# A nanobody against a Fibrobacter DUF721 protein, side chain by side chain

The target is a DUF721 domain-containing protein from Fibrobacter: MFETKRTSNKSYTGNKVQDIQVLLERVLQKNHITEDINFKTISERFSEVVGPLLVGHVKPEKIDKNILVLKVANSALKFEMNLQKKAIIGKCNTLLGKPFIQGIRFV

The starting binder is a nanobody (VHH): EVQLVESGGGVVQPGGSLRLSCAASGFTISNYVLAWYRQAAGIERELIASILRFGFLIYVDSVKGRFTISRDNSENTMYLQMNSLRAEDTGLYYCARVDPTDPENNYWGQGTLVTVSS

Modelled complex:
Amino acid sequence: MFETKRTSNKSYTGNKVQDIQVLLERVLQKNHITEDINFKTISERFSEVVGPLLVGHVKPEKIDKNILVLKVANSALKFEMNLQKKAIIGKCNTLLGKPFIQGIRFV
Amino acid sequence: EVQLVESGGGVVQPGGSLRLSCAASGFTISNYVLAWYRQAAGIERELIASILRFGFLIYVDSVKGRFTISRDNSENTMYLQMNSLRAEDTGLYYCARVDPTDPENNYWGQGTLVTVSS
């Protein structure tokens, strides 16, 4: 019977490519979940991150590839926040208990 | 040596005005975050107003529209104009050079007393 193909052989060849894609999707999904959890932690305790002086004037937006995105509409405040960038990263990572935040972007 | 000297406090009736001054020496005020704090009897110092290094102004809600923080870089002096004063504004007013990264490193003046009473 020459037309009997082992469907399992073709499945094995295709499965190696699909297995890599499934693994990549799992890593990406885990990274998004981690970012969402860490963002929630920072947002709920944001006054501890920027202090009572700034908390009403700065809004956390998201975490994007270990970068905390902060919304700051005023340019003078944006310059001030850049001077405090290192301290803000340190306070974020203290709250998270790990060195997760690697930078800050102001929008 | 960093020094901050407050002046301009006094006794005033409700609805009155006062202007506080903070003369600074040993540093250039435009290079630092500056603030006014108030301390009522038995309470910790509380922030009233701040002027940031690039001129951004911060006020707490209880003083917005009544108080104005400013600085005169040529006189190396910060001011607090207080209008429409209320009894709850009574307290010891301090100027500060604020370290926004560590408040334990703030520099404080000795304070000037403001009393608002009938």

The site on the target combines a helical face, including A76, L77, F79, E80, L83, Q84, A87 and K91, with loop residues such as P52, L53, L54, H57 and N74. Numbering is sequential along each chain and follows no antibody scheme.

All structures and binding effects here are computed, and experiments might show something different. Each candidate edits the best binder so far, the incumbent, and is compared with it.

## CDR2 across the target's loops and helix

We begin with F56->L. In the starting design, the binder's F56 rests against target H57, N74 and L77. Would this candidate bind more weakly than the incumbent, or more strongly?

Result: More weakly, the prediction says. No reliable pose emerges, so the new contacts are unknown. Leucine is still hydrophobic, but it may lack the broad, flat face needed to span these residues.

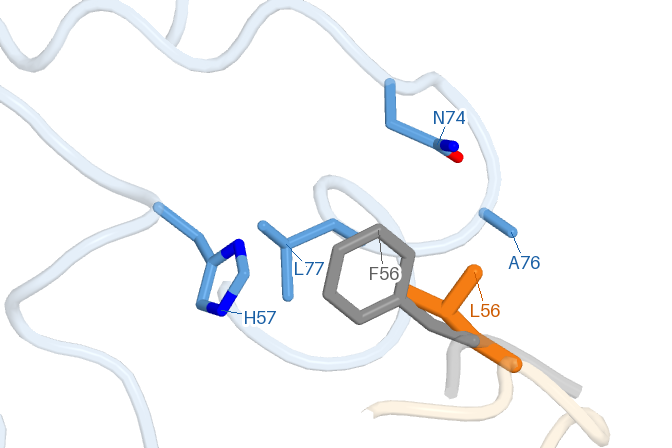
F56->L beside target H57, N74, A76 and L77, with the old side chain gray, the new one orange and the target's residues blue. Dashes in these pictures mark polar contacts in a single prediction; a bond that most other predictions lack is treated as absent in the text.

The binder's I58 lies against target L53 and H57. Is I58->M, which brings a longer, unbranched chain, good or bad for binding?

Result: Very bad, as computed. The binder cannot be placed with confidence. One inference is that flexible methionine fills this spot less neatly than compact isoleucine.

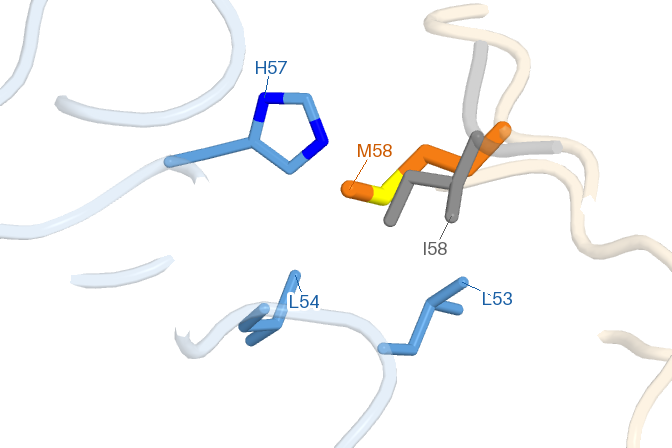
I58->M near target L53, L54 and H57.

The ring of binder F54 sits among A76, F79, E80 and L83 on the target helix. After F54->I, does the binder hold the target more or less avidly?

Result: Much less avidly, by prediction. The binding geometry is uncertain, but a short, branched side chain probably cannot cover neighboring helical turns as the ring does.

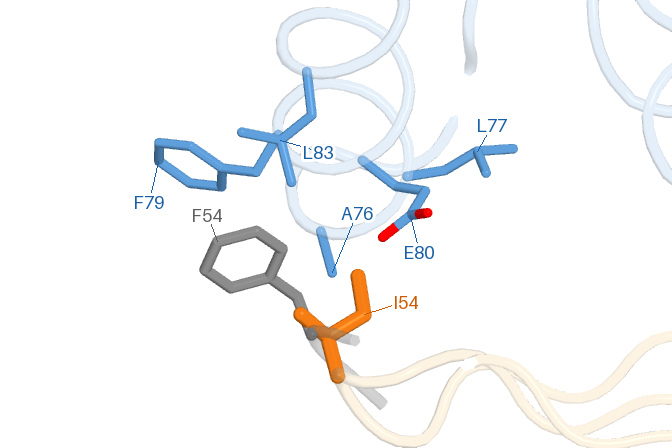
F54->I among target A76, L77, F79, E80 and L83.

I58->V takes a single carbon from the binder side chain that touches target L53 and H57. How would you rate it: helps, hurts, or neutral?

Result: It hurts predicted binding badly, and no dependable pose remains. Valine keeps isoleucine's branching next to the backbone, so that feature alone is apparently insufficient. Reach may matter too.

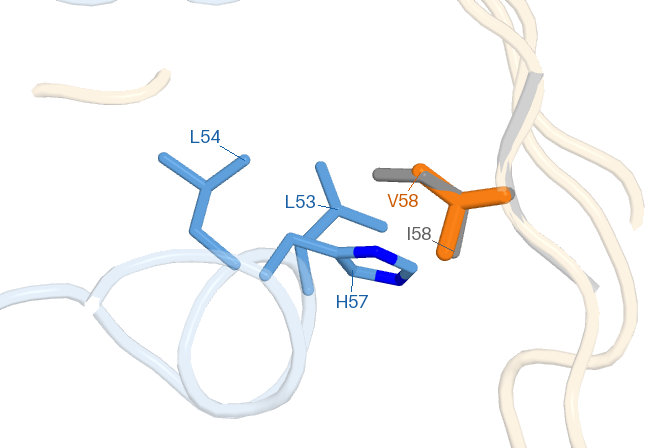
I58->V laid onto the incumbent's pose, with target L53, L54 and H57.

Now take two edits together, F56->S and T101->P. Binder F56 meets target H57, N74 and L77, while T101, in CDR3, meets target A87. What does the pair do to the interaction?

Result: It greatly loosens the modelled interaction, leaving the contacts unresolved. Serine gives up a large nonpolar surface and proline restricts the backbone, so either or both could be responsible.

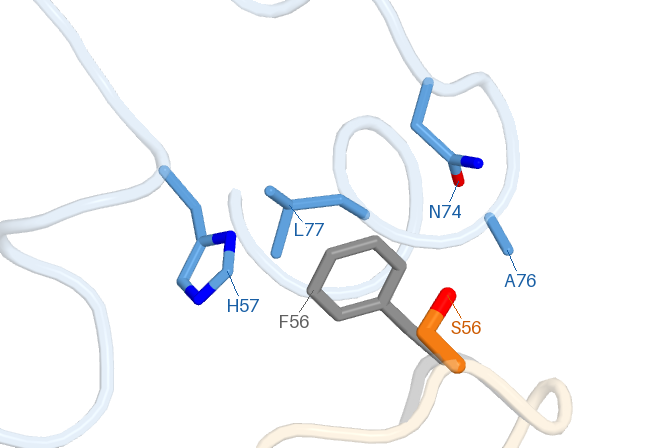
F56->S laid onto the incumbent's pose, with target H57, N74, A76 and L77.

I58->L keeps the size of the binder side chain facing target L53 and H57, and moves its branch point. Should we consider this candidate a downgrade?

Result: Yes, a large predicted downgrade, without a trustworthy pose. Methionine, valine and leucine are all hydrophobic and all fall short, which suggests that the target loop favors isoleucine's particular shape.

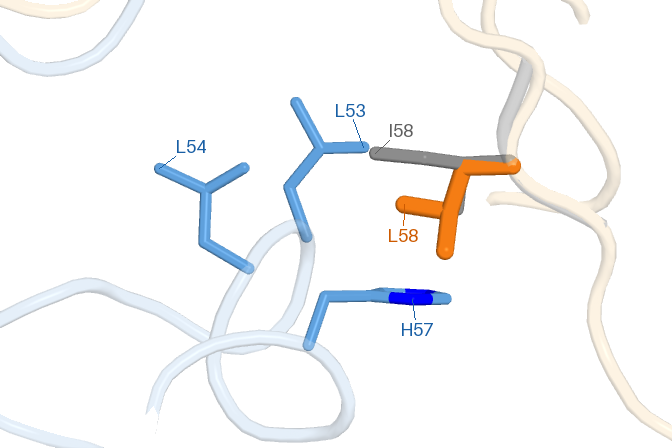
I58->L laid onto the incumbent's pose, beside target L53, L54 and H57.

The next candidate combines L52->D and I58->F. Binder L52 leans on target E80, and binder I58 on target L53 and H57. Would you expect weaker binding, or stronger?

Result: Far weaker, according to the prediction. With no settled pose, we can only suspect that aspartate repels target E80, that phenylalanine crowds the loop, or both. The starting design is still the incumbent.

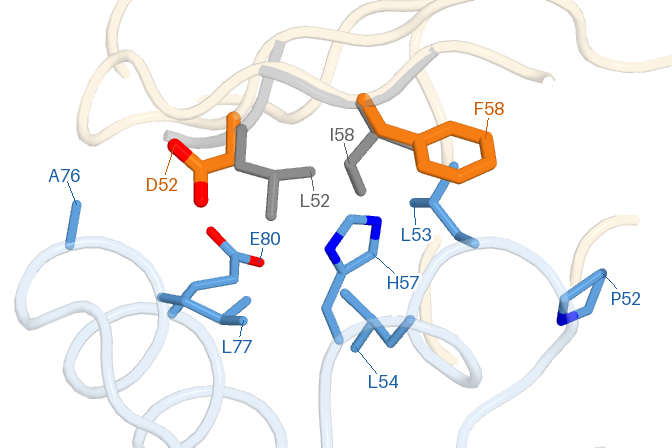
L52->D and I58->F laid onto the incumbent's pose, with target residues including L53, H57, L77 and E80.

## CDR3 beside target Q84

The binder's P100 touches target Q84. P100->T swaps its rigid ring for a small side chain bearing a hydroxyl. Good or bad for binding?

Result: Good, as modelled. T100 hydrogen-bonds to target Q84 and contacts target L54. Elsewhere, binder R53 gains packing against target E80, and binder P103 against target P52. Threonine's hydroxyl and methyl plausibly suit this mixed polar and nonpolar spot, though a shift of the loop may also contribute. This candidate becomes the incumbent.

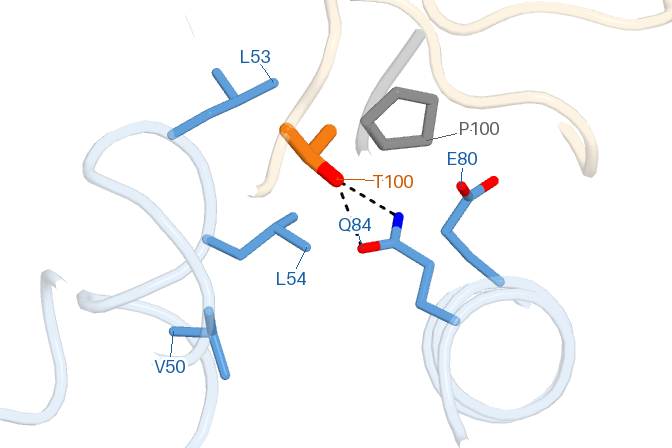
P100->T with target V50, L53, L54, E80 and Q84.

## CDR1 and CDR2 around target E80 and L53

With T100 carried forward, consider L52->I, where the binder's leucine lies against target E80. Does the binder now hold on more or less avidly?

Result: Far less avidly, the computation suggests, and it yields no convincing pose. Branching closer to the backbone may spoil the fit against the carbon stem of the glutamate.

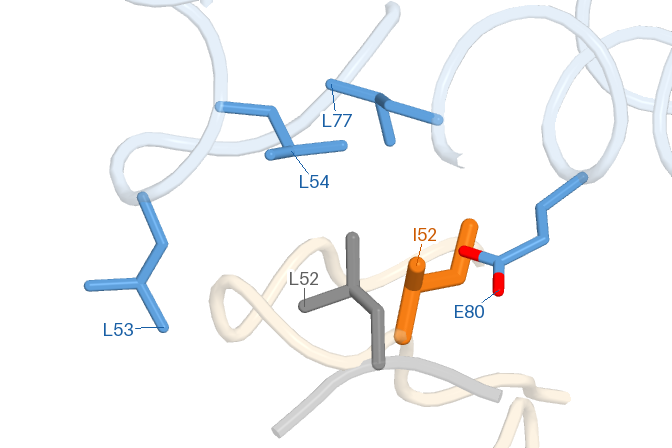
L52->I near target L53, L54, L77 and E80.

L52->Q replaces that same binder leucine, next to target E80, with a polar amide. Does it help, hurt, or make no difference?

Result: It hurts severely in the prediction. Glutamine could in principle hydrogen-bond to glutamate, but there is no reliable structure to show it. Since isoleucine also fares poorly, this position seems to need leucine's shape as well as its nonpolar character.

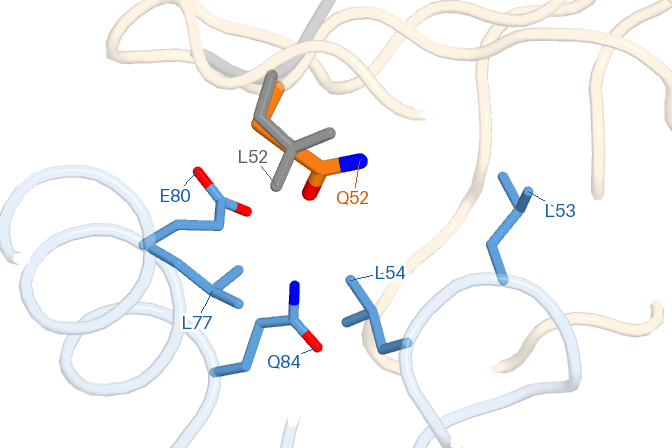
L52->Q near target L53, L54, L77, E80 and Q84.

In CDR1, the binder's V33 only grazes target L53 and E80. V33->L lengthens it by one carbon. What happens to the interaction?

Result: It is predicted to loosen sharply, and the binder's placement becomes uncertain. A light contact need not mean spare room, and the larger side chain may push on its neighbors.

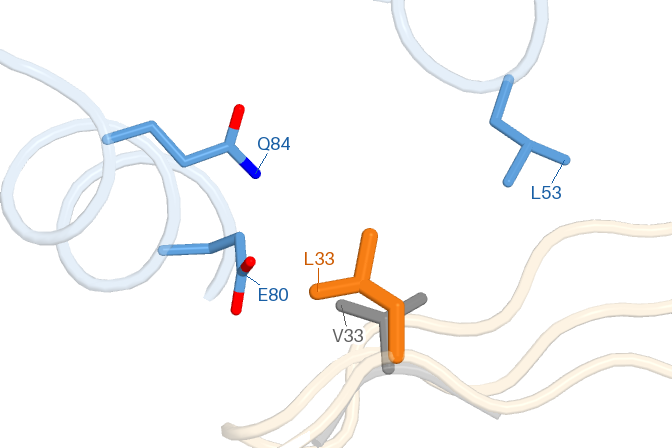
V33->L with target L53, E80 and Q84.

Next come S50->Y and F54->V together. Binder S50 touches target L53, while binder F54 covers target A76, F79, E80 and L83. Is this a downgrade from the incumbent?

Result: Yes, a steep one as computed, with no pose firm enough to interpret. Losing the F54 ring is a reasonable suspect, given F54->I, but bulky tyrosine could also crowd target L53.

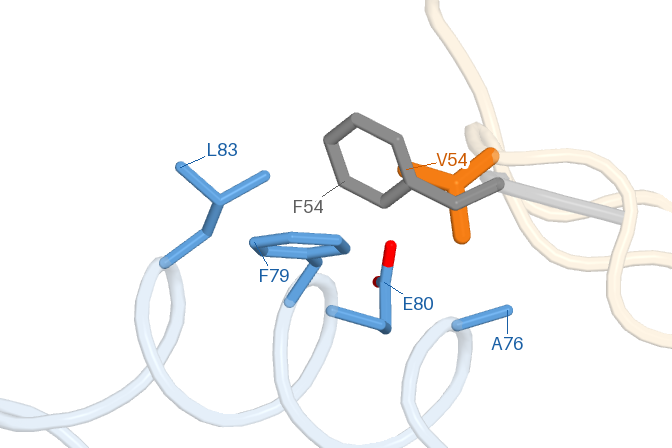
F54->V against target A76, F79, E80 and L83.

F54->L alone puts leucine where the binder's ring meets target A76, F79, E80 and L83. Would this candidate bind more weakly or more strongly?

Result: Much more weakly, by prediction, and its contacts cannot be assigned. Neither leucine nor isoleucine stands in for phenylalanine, so hydrophobicity alone probably does not satisfy this patch of helix.

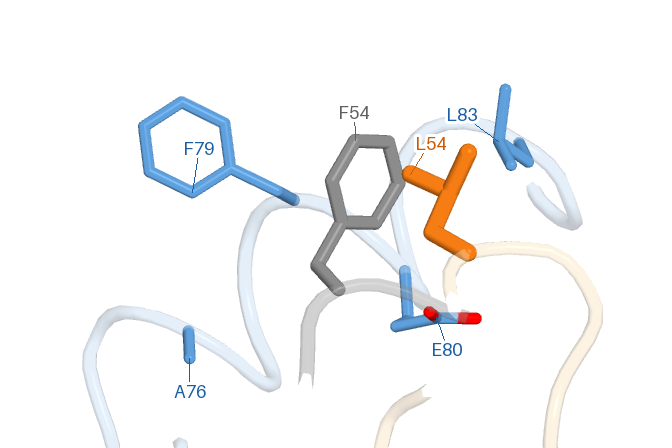
F54->L against target A76, F79, E80 and L83.

## CDR3 along target A87 and K91

In the incumbent, binder T101 touches target A87 and makes a backbone hydrogen bond to target K91. T101->V exchanges its hydroxyl for a methyl. Is that good or bad for binding?

Result: Good, the prediction says. V101 nestles against both A87 and K91 of the target, although the hydrogen bond is no longer seen. Lysine has a long nonpolar stem beneath its charge, and valine likely matches that stem and the alanine better than threonine does. The edit joins the incumbent.

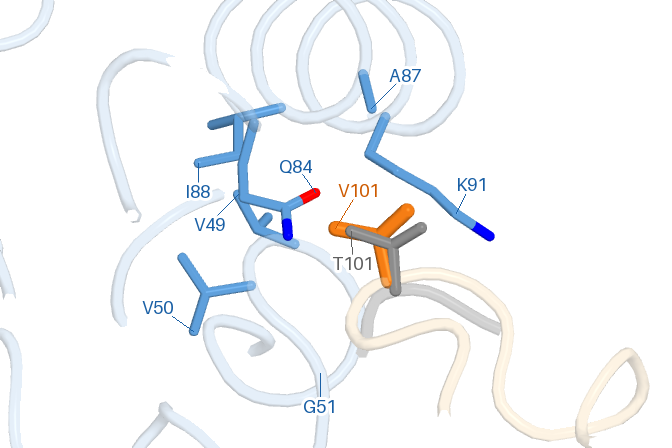
T101->V with target residues including V50, Q84, A87, I88 and K91.

Now pair T100->P with D102->F. Binder T100 touches target L54 and hydrogen-bonds to target Q84, while binder D102 forms a salt bridge with target K91. After both edits, is binding more or less avid?

Result: More avid, as modelled. P100 lies against target L53, L54 and Q84, and F102 against target A87 and K91. Binder V101 gains the backbone hydrogen bond to target K91, while binder R53 loses its packing against target E80.

Added nonpolar contact may outweigh the lost salt bridge and the lost hydrogen bond to Q84. Neither edit is tested alone on this incumbent, so we cannot divide the credit. Both are carried forward.

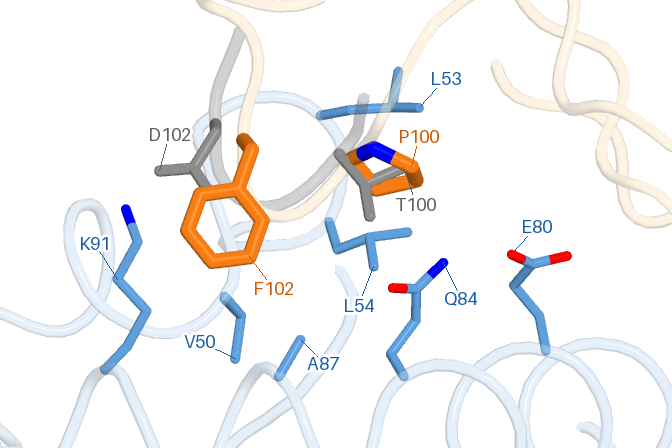
T100->P and D102->F with target residues including L53, L54, Q84, A87 and K91.

## The three CDRs across the site

F54->Y adds a hydroxyl to the binder ring that covers target A76, F79, E80 and L83. With it comes I58->L, at the contact with target L53 and H57. How do you rate the pair: helpful, harmful, or neutral?

Result: Very harmful to predicted binding. Y54 keeps only target F79, while L58 still touches target L53 and H57. Binder V98 gains a contact with target L53, but binder P100 loses its own, and binder R53 loses its backbone hydrogen bond to target E80. The hydroxyl may displace the ring, yet I58->L is costly alone in the starting design, so we cannot single out tyrosine.

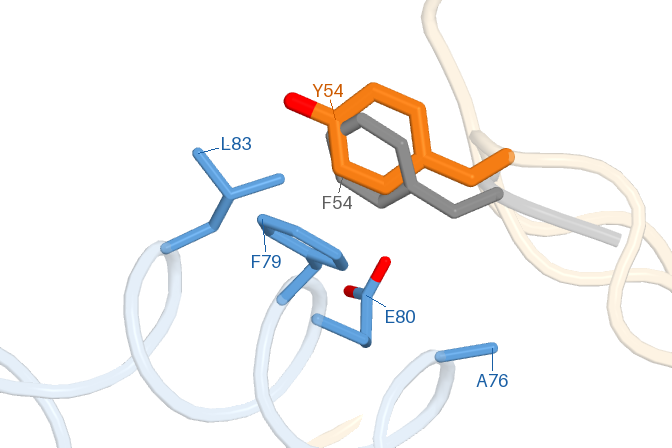
F54->Y beside target A76, F79, E80 and L83.

Binder R53 holds target E80 through a salt bridge and a backbone hydrogen bond, and also touches target L83. Binder P100 meets target L53, L54 and Q84. What do R53->V and P100->G together do to the interaction?

Result: They loosen the computed interaction drastically, and no clear pose survives. Valine cannot form the salt bridge, and glycine removes packing surface while making the loop more flexible. Either loss could matter.

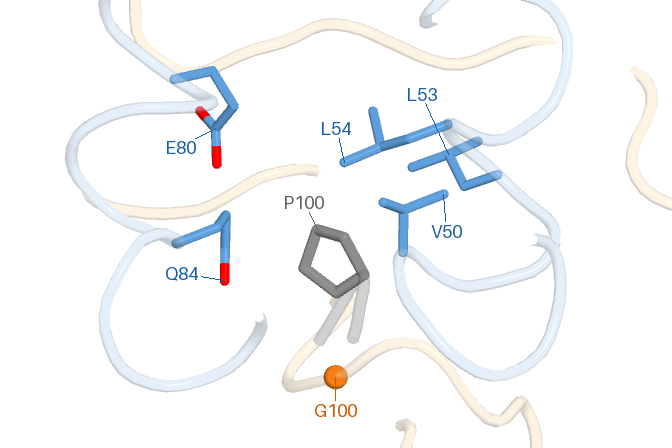
P100->G laid onto the incumbent's pose, with target V50, L53, L54, E80 and Q84.

The binder's F56 now contacts target H57, N74, A76 and L77. Should F56->Y be considered a downgrade?

Result: No, the prediction makes it essentially a lateral move. Y56 hydrogen-bonds to target H57 and stays against target N74, A76 and L77. The ring seems to do the work, while the new bond perhaps only repays the cost of taking the hydroxyl out of water. The incumbent keeps F56.

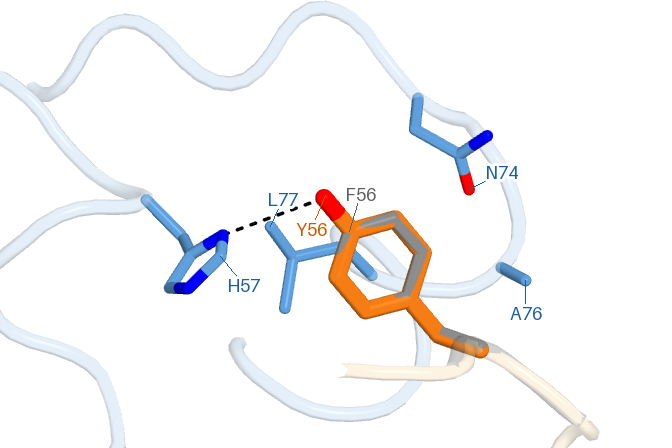
F56->Y beside target H57, N74, A76 and L77.

We return to V33->L, this time with P100, V101 and F102 in the binder's CDR3. Binder V33 still just brushes target L53 and E80. Would this candidate bind more weakly than the incumbent, or more strongly?

Result: More weakly, as computed. L33 does reach target L53, but binder S50 and P100 both lose touch with that residue, and binder R53 loses its backbone hydrogen bond to target E80. The leucine appears to act as a wedge, making its own contact at its neighbors' expense. V33 stays.

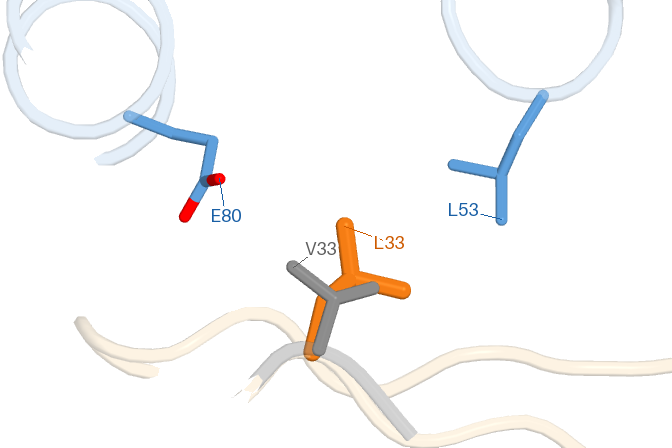
V33->L with target L53 and E80.

## The whole interface

The best design overall is the candidate produced by T100->P and D102->F, which ranks far above the start in predicted binding. Because position 100 returns to proline, it differs from the start only by T101->V and D102->F.

Its sequence is: EVQLVESGGGVVQPGGSLRLSCAASGFTISNYVLAWYRQAAGIERELIASILRFGFLIYVDSVKGRFTISRDNSENTMYLQMNSLRAEDTGLYYCARVDPVFPENNYWGQGTLVTVSS

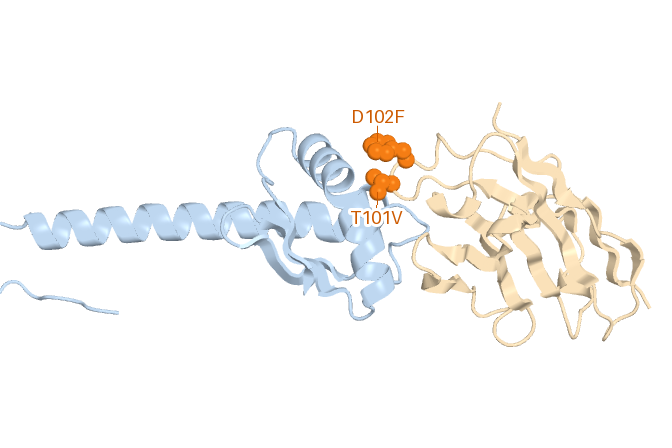
The whole final complex, with the target pale blue, the binder pale orange and the side chains that differ from the start as orange spheres.

So what does this target want from a binder? In CDR2, the predictions favor closely fitted side chains: phenylalanine at 54 on the target helix, an aromatic ring at 56 (phenylalanine or tyrosine), isoleucine at 58 against target L53 and H57, and leucine at 52 against target E80. Binder R53 supplies the charged partner for E80, although its contribution is never isolated. Binder S50 and framework L47 add to the packing around target L53.

In CDR3, the predictions favor nonpolar surface against target A87 and K91, supplied by valine at 101 and, in combination with proline at 100, phenylalanine at 102. Threonine also serves at 100 in the original loop, and binder P103 rests on target P52.

They argue against replacing either CDR2 ring with an aliphatic side chain, enlarging V33 to leucine, or making position 52 polar. They also warn against treating leucine and isoleucine as interchangeable, since at binder positions 52 and 58 this target appears to tell them apart.